# Side-chain changes in a minibinder against nucleoside 2-deoxyribosyltransferase

The target was nucleoside 2-deoxyribosyltransferase from Bacteroidota.

Target sequence: MAKIYVASSWRNVFQQDVVNILRDLGHEVYDFKNPPHGNGGFKWSDIDPNWQYWTTAQYREALNHPIAQKGFDSDFNGMQWADVCVMVLPCGRSANTEAGWMKGAGKRVMVYSPKKEEPELMYKIYDFISDSMFRINDEINRV

Starting binder sequence: MKTVRVVINGFVVIQYIPDDGEEVVVIAAPLPPSSSEPSPDSAVVNGYRFTVDERDGRVRYRRVQ

A model of the two together, with the target as the first chain:
Amino acid sequence: MAKIYVASSWRNVFQQDVVNILRDLGHEVYDFKNPPHGNGGFKWSDIDPNWQYWTTAQYREALNHPIAQKGFDSDFNGMQWADVCVMVLPCGRSANTEAGWMKGAGKRVMVYSPKKEEPELMYKIYDFISDSMFRINDEINRV
Amino acid sequence: MKTVRVVINGFVVIQYIPDDGEEVVVIAAPLPPSSSEPSPDSAVVNGYRFTVDERDGRVRYRRVQ
Repeated sequence: MAKIYVASSWRNVFQQDVVNILRDLGHEVYDFKNPPHGNGGFKWSDIDPNWQYWTTAQYREALNHPIAQKGFDSDFNGMQWADVCVMVLPCGRSANTEAGWMKGAGKRVMVYSPKKEEPELMYKIYDFISDSMFRINDEINRV
Repeated sequence: MKTVRVVINGFVVIQYIPDDGEEVVVIAAPLPPSSSEPSPDSAVVNGYRFTVDERDGRVRYRRVQ
């Protein structure tokens, strides 16, 4: 029914169930934890075990490293492929950046918040916010 | 963290139970149309009776002690 990019954090305990639910409902889903090329899990330590001490210049250069590029391309191709983003709270900077880019690119963005979260004013730019996967799916299917 | 899955009123309900018994989080979603599994109107999970409003998927629960 829809091509969905699920944005969340590696530590979000709900994310895998949300992916499975959306697939069971007939949607195609990009899951950053299990990307189609089989390369799940990018870590800065794969580039440099001392990444925590990087200067900003080293950080900037590390973005060009082949390992970083491969991880970026996988997620960014998924973001471009999808028509809908489902951002699953709680999440961090990456998911918020991804959802923001997708909204700016003219795509629809749904925020799924199964737990109460501190309000974020800037989420006003998104299309829907709900604590119900029923309502999220209903909104995804709305033309 | 323990995850308990149950089917209520045509919905899959996933209960996330923290190890220390603090806040429980519940996700509910409709079953796919191809499901033929019968589903009761309520279920008792971890001392709570759960119901799901079939019109909007809203989950309600209360202690059943």

All structures and binding effects here were predicted by computation, so experiments might show something different.

## Strand 2 and strand 6 of the binder

Step 1 made the change Y16->I in the starting design, which served as the first reference. Binder Y16, on strand 2, lay against target V13 and F14 and hydrogen-bonded to target D17. The predicted grip on the target loosened sharply. The variant could not be placed reliably, so its contacts were unknown. Isoleucine has neither the ring nor the hydroxyl of tyrosine, and probably gave up both packing and the hydrogen bond.

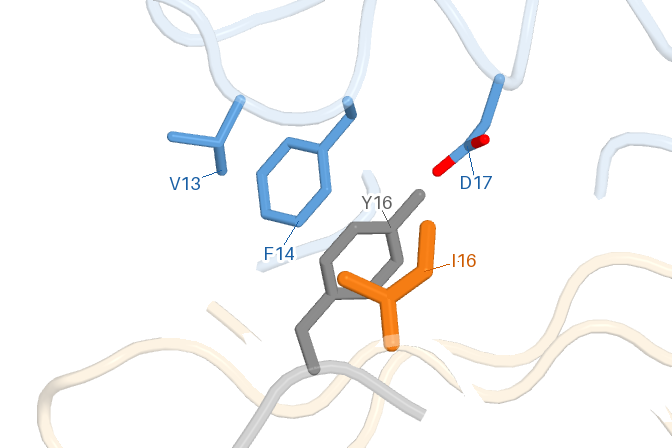
Binder Y16->I, with the old side chain in gray, the new one in orange, and target V13, F14 and D17 in blue. Dashes in these pictures mark polar contacts in a single prediction; the text counts only contacts that most of the models share.

Step 2 tried G57->S on strand 6, where the binder's glycine only grazed target F134. The modelled outcome for engagement of the target was a loss, and no dependable bound arrangement emerged. Glycine fits tight spaces and backbone angles that other residues find costly, so serine may have crowded or strained this part of the binder.

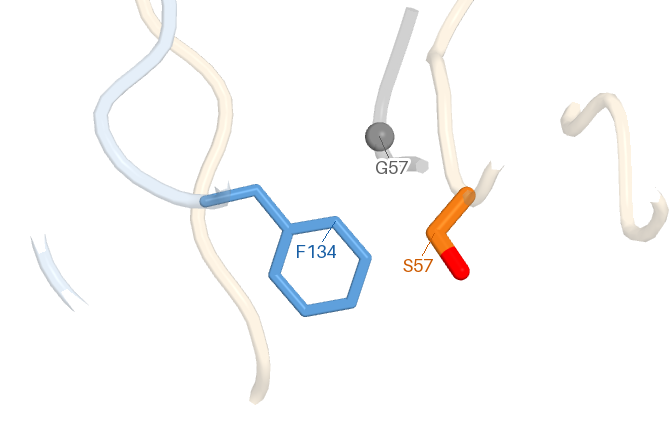
Binder G57->S beside target F134.

Step 3 changed the next binder residue with R58->N. The arginine had no consistent contact with the target. The variant was predicted to be about as good a binder as the reference, and the change was not kept. Asparagine found no lasting partner either, which suggested that this position contributed little to binding.

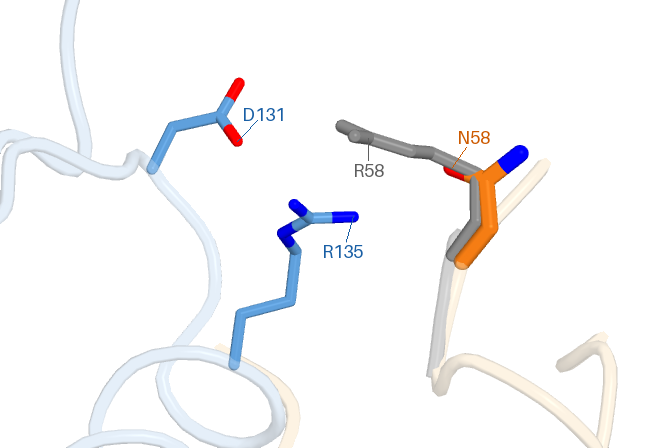
Binder R58->N with target D131 and R135.

Step 4 was I14->T, on strand 2, where the binder's isoleucine rested against D17 in a target helix. The change was computed to destabilize the complex severely, and it left the binding geometry uncertain. A polar residue can look attractive beside an aspartate, but charged residues also have carbon atoms to pack against. The smaller threonine probably covered that surface less well.

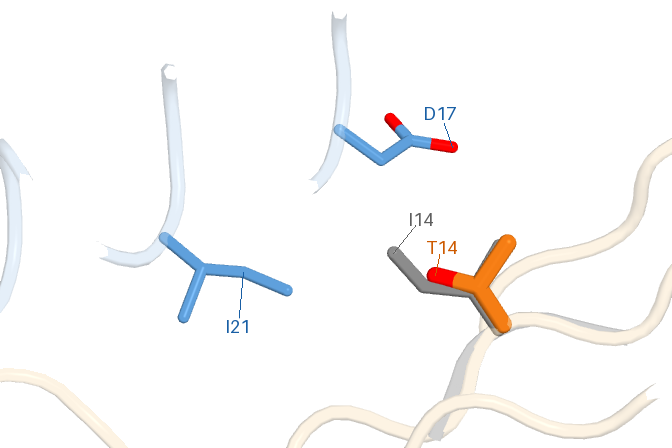
Binder I14->T with target D17 and I21.

## Strand 3 and the loop after it

Step 5 introduced A29->R on strand 3, where the binder's alanine touched target I21. In the prediction, this seemed to hurt binding badly. There was no trustworthy structure to inspect, but a long, charged side chain would plausibly struggle to fit where a methyl group had met a hydrophobic helix surface.

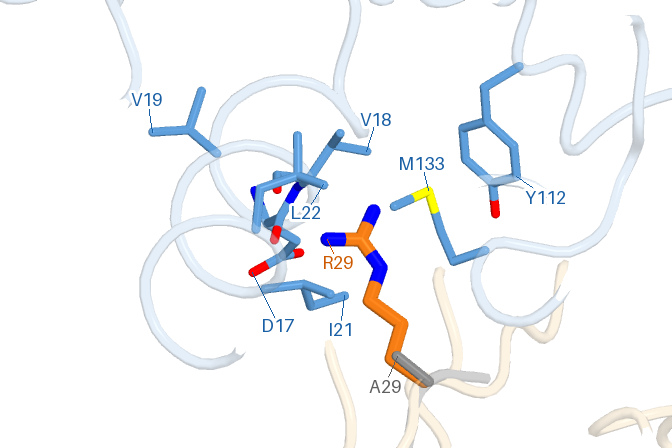
Binder A29->R laid onto the earlier design's pose, with target residues including V18, I21, Y112 and M133.

Step 6 tested P32->N in the following loop, where the binder's proline leaned on target D24. The modelled grip loosened, and the variant had no well-defined position on the target. Proline restricts the backbone and offers a compact nonpolar ring, so asparagine may have cost both loop rigidity and packing.

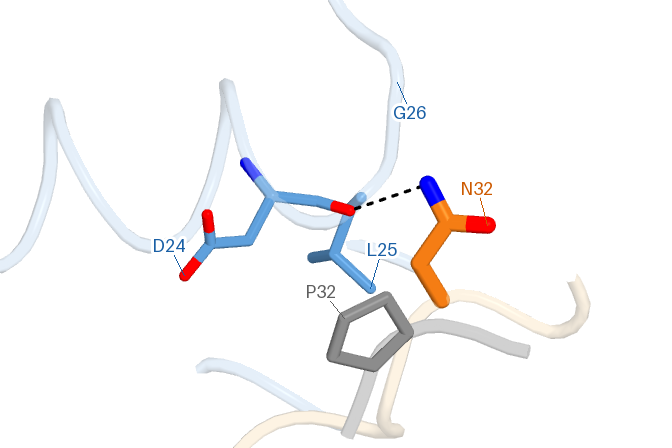
Binder P32->N with target D24, L25 and G26.

## Strand 1

Step 7 made V4->S on strand 1, at a binder valine with no persistent target contact. The predicted outcome for engagement was a large improvement, and this variant became the reference. Serine made no regular contact with the target either, but elsewhere binder D56 now packed against target F134. The change may have subtly altered the shape or seating of the binder's sheet, although the contacts at position 4 did not explain the gain.

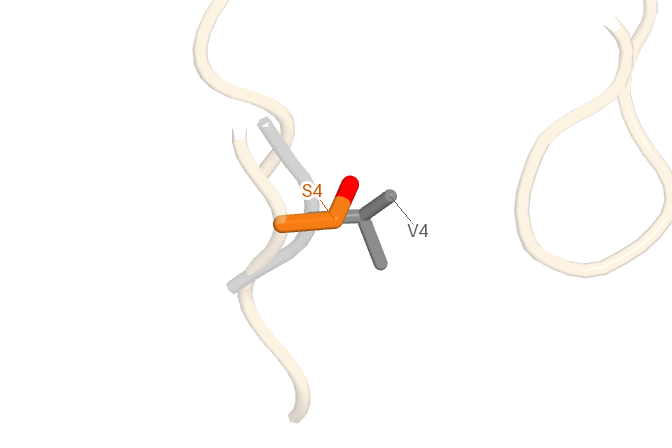
Binder V4->S, with no target residue near enough to be drawn.

## The face opposite target V13 to D24

Step 8 repeated Y16->I, now with S4 in place. Binder Y16 still met target V13 and F14 and formed its hydrogen bond with target D17. The variant was predicted to be a far worse binder than the reference, again without a reliable bound structure. Whatever S4 contributed, it apparently did not make the tyrosine dispensable.

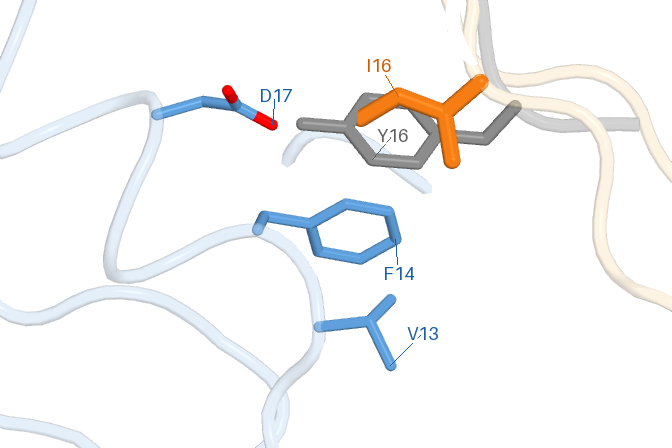
Binder Y16->I in the S4 background, with target V13, F14 and D17.

Step 9 tried I27->V on strand 3. Binder I27 nestled among target F14, Y112 and P114. The change was modelled as strongly destabilizing the complex, and the new contacts could not be assigned. Valine keeps the branching and hydrophobic character of isoleucine but is one carbon shorter. The size of the effect suggested that this carbon was needed to reach the target's rings.

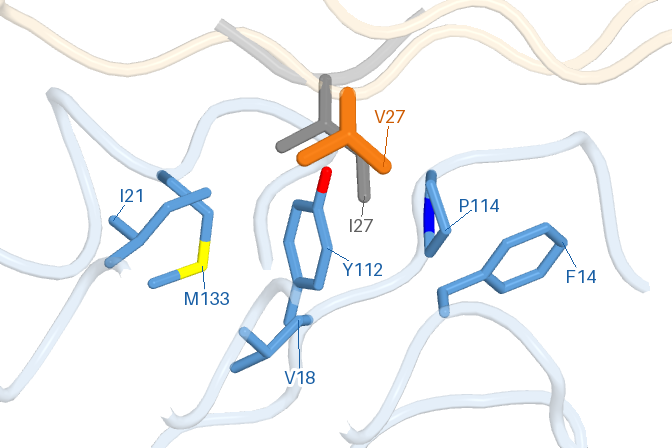
Binder I27->V with target F14, V18, I21, Y112, P114 and M133.

Step 10 returned to P32->N, with the binder's proline still resting on target D24. This time the change seemed to hurt predicted binding a great deal, and no convincing placement was found. Losses in both backgrounds supported the idea that proline held this loop in a useful shape, though asparagine was the only replacement tried.

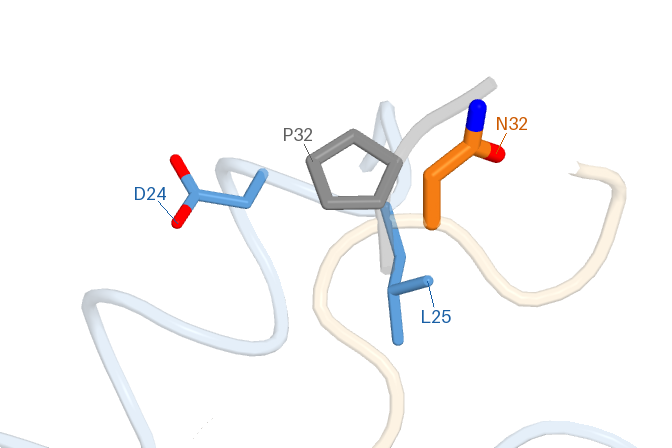
Binder P32->N superimposed on the earlier design's pose, with target D24 and L25.

Step 11 was Y16->A, at the binder tyrosine that contacted target V13, F14 and D17. The computed grip loosened greatly, leaving the bound arrangement unresolved. Neither a small nor a bulky aliphatic residue had stood in for tyrosine, which pointed to its ring, its hydroxyl or both. Since alanine and isoleucine each lack both features, the two contributions could not be separated.

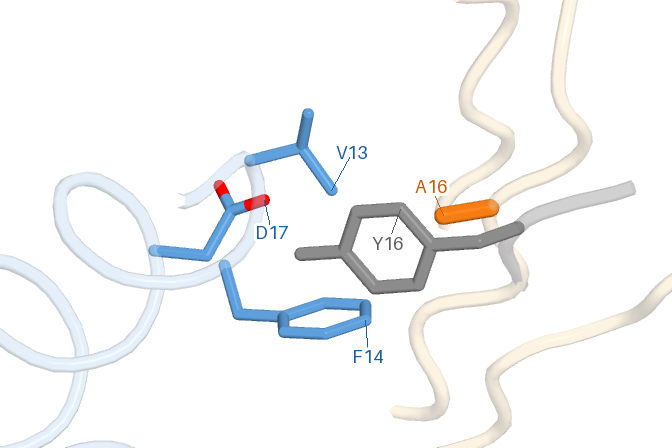
Binder Y16->A laid onto the earlier design's pose, with target V13, F14 and D17.

Step 12 introduced I14->R where the binder's isoleucine lay against target D17. The expected outcome for engagement was a large loss. The prediction gave no firm geometry, and so no evidence for the salt bridge that arginine might have made with the aspartate. Taken with the threonine result, this suggested that position 14 needed a well-fitted nonpolar side chain despite its acidic neighbor on the target.

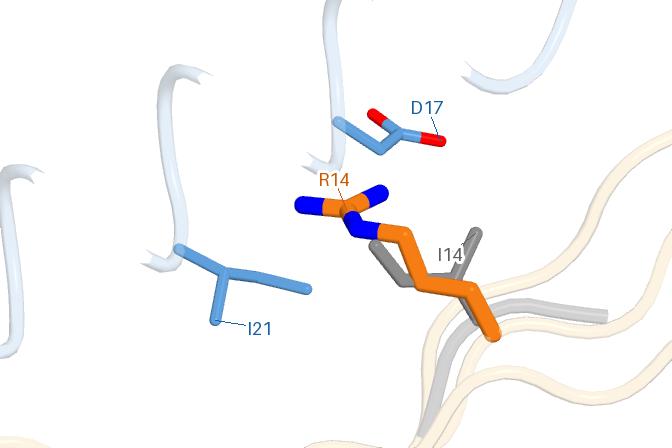
Binder I14->R with target D17 and I21.

Step 13 tested I27->F, at the binder isoleucine that sat against target F14, Y112 and P114. The variant was modelled as a much poorer binder than the reference, and its position on the target was uncertain. Phenylalanine might seem a natural partner for aromatic residues, but its rigid ring was probably too large or the wrong shape. With valine also disfavored, the site appeared to select for fit as well as hydrophobicity.

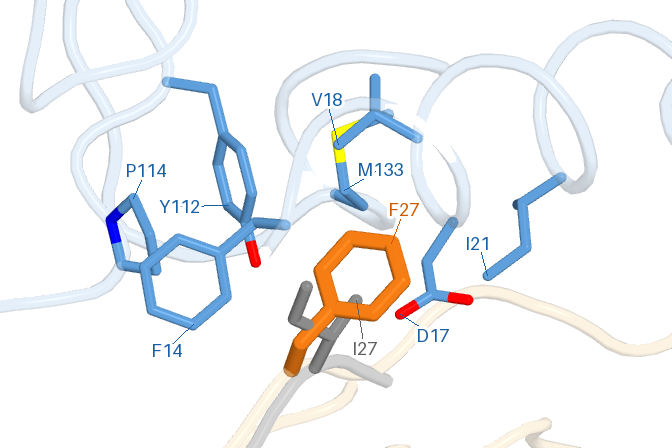
Binder I27->F with target residues including F14, Y112, P114 and M133.

## The patch around target F134 and R135

Step 14 made D56->I in a binder loop. In the reference, D56 lay against target F134 and formed a salt bridge with target R135. The change was predicted to destabilize the complex substantially. Isoleucine kept no stable contact with the target, although binder A28 picked up packing against target F134. The likely cost was the loss of the charge pair and the loop's packing, which the new contact did not repay.

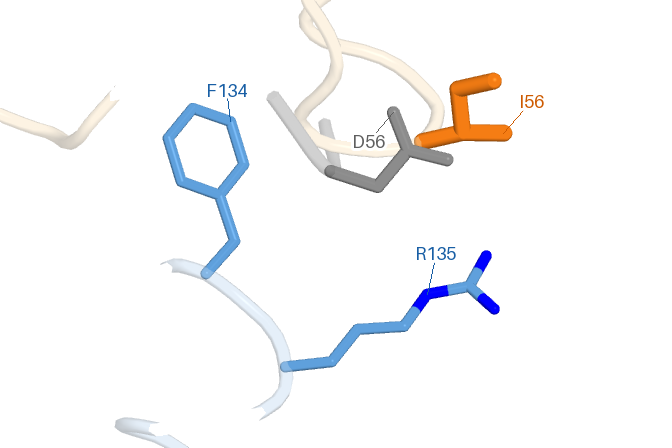
Binder D56->I with target F134 and R135.

Step 15 tried A28->M on strand 3, where the binder's alanine only brushed target M133 and F134. In the model, the change seemed to hurt binding. M28 packed against target F134, and its backbone hydrogen-bonded to the backbone of target M133 and F134. Meanwhile, binder D56 lost both its packing with target F134 and its salt bridge to target R135. As in the previous step, contact at position 28 came with a loss at position 56, so the two may have favored different seatings of the binder.

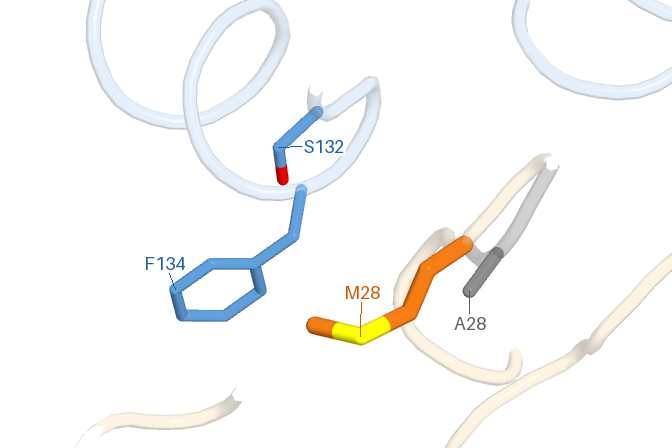
Binder A28->M with target S132 and F134.

## The binder's N-terminal end

Step 16 introduced T3->R on strand 1, where the binder's threonine had no sustained contact with the target. The predicted grip tightened, and the variant, carrying T3->R/V4->S, became the reference. R3 formed a salt bridge with target D17. Arginine's length and positive charge probably let it reach the aspartate while binder I14 and Y16 kept their own contacts there. At position 14, by contrast, arginine had replaced a residue already packed against the target.

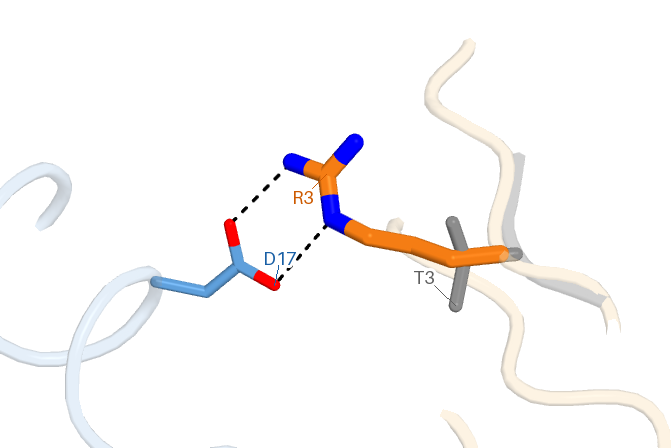
Binder T3->R with target D17.

Step 17 made R3->N, replacing the binder arginine that paired with target D17. The computed outcome for engagement was a loss, so arginine stayed. N3 still hydrogen-bonded to target D17, but a short, neutral amide presumably offered less attraction than a charged side chain.

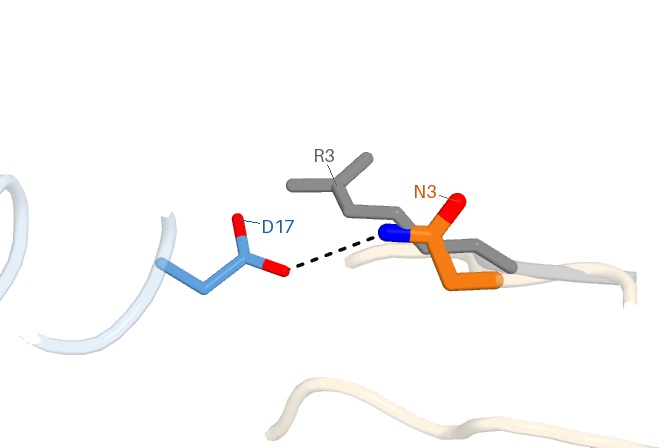
Binder R3->N with target D17.

## The whole interface

The best design overall was the T3->R/V4->S variant from step 16, which was predicted to bind far better than the start and had a confidently modelled interface.

Final binder sequence: MKRSRVVINGFVVIQYIPDDGEEVVVIAAPLPPSSSEPSPDSAVVNGYRFTVDERDGRVRYRRVQ

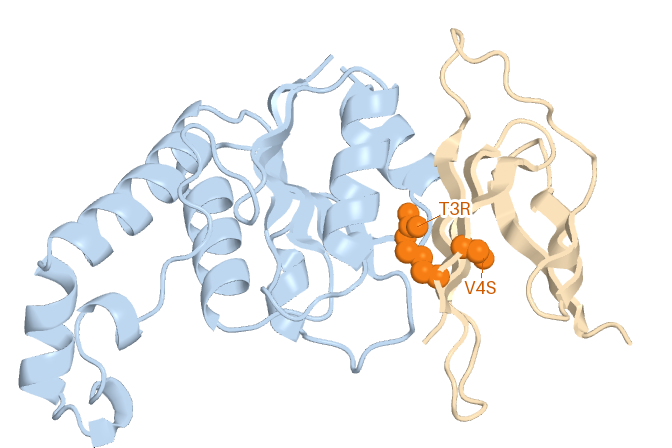
The final complex, with the target in pale blue, the binder in pale orange, and the side chains changed by T3->R/V4->S as orange spheres.

The predictions favored a binder that laid closely fitted, mostly nonpolar side chains from strands 2 and 3 against the target's helices. On the binder, that meant tyrosine at 16 for target V13, F14 and D17, isoleucine at 14 against target D17, and isoleucine at 27 among target F14, Y112 and M133. A small alanine at 29 suited target I21, and proline at 32 suited the loop beside target D24. Binder M1, F11, V25 and P30 also packed against the target in the final model, but were never varied.

Around that core, the predictions favored complementary charges, with binder R3 pairing with target D17 and binder D56 with target R135. They also preferred glycine to serine at binder position 57 and, strongly, serine to valine at position 4, apparently through an indirect effect. Binder R58 ended up near the like charge of target R135, although replacing it with asparagine in the starting design had made little predicted difference.

The changes to avoid, according to the models, were swapping binder Y16 for an aliphatic residue, making I14 polar or charged, resizing I27, putting a large charged residue at 29, and trading P32 for asparagine. Added contacts were not enough in themselves, since both variants that gained packing at binder position 28 while losing the D56 interactions were predicted to bind less well.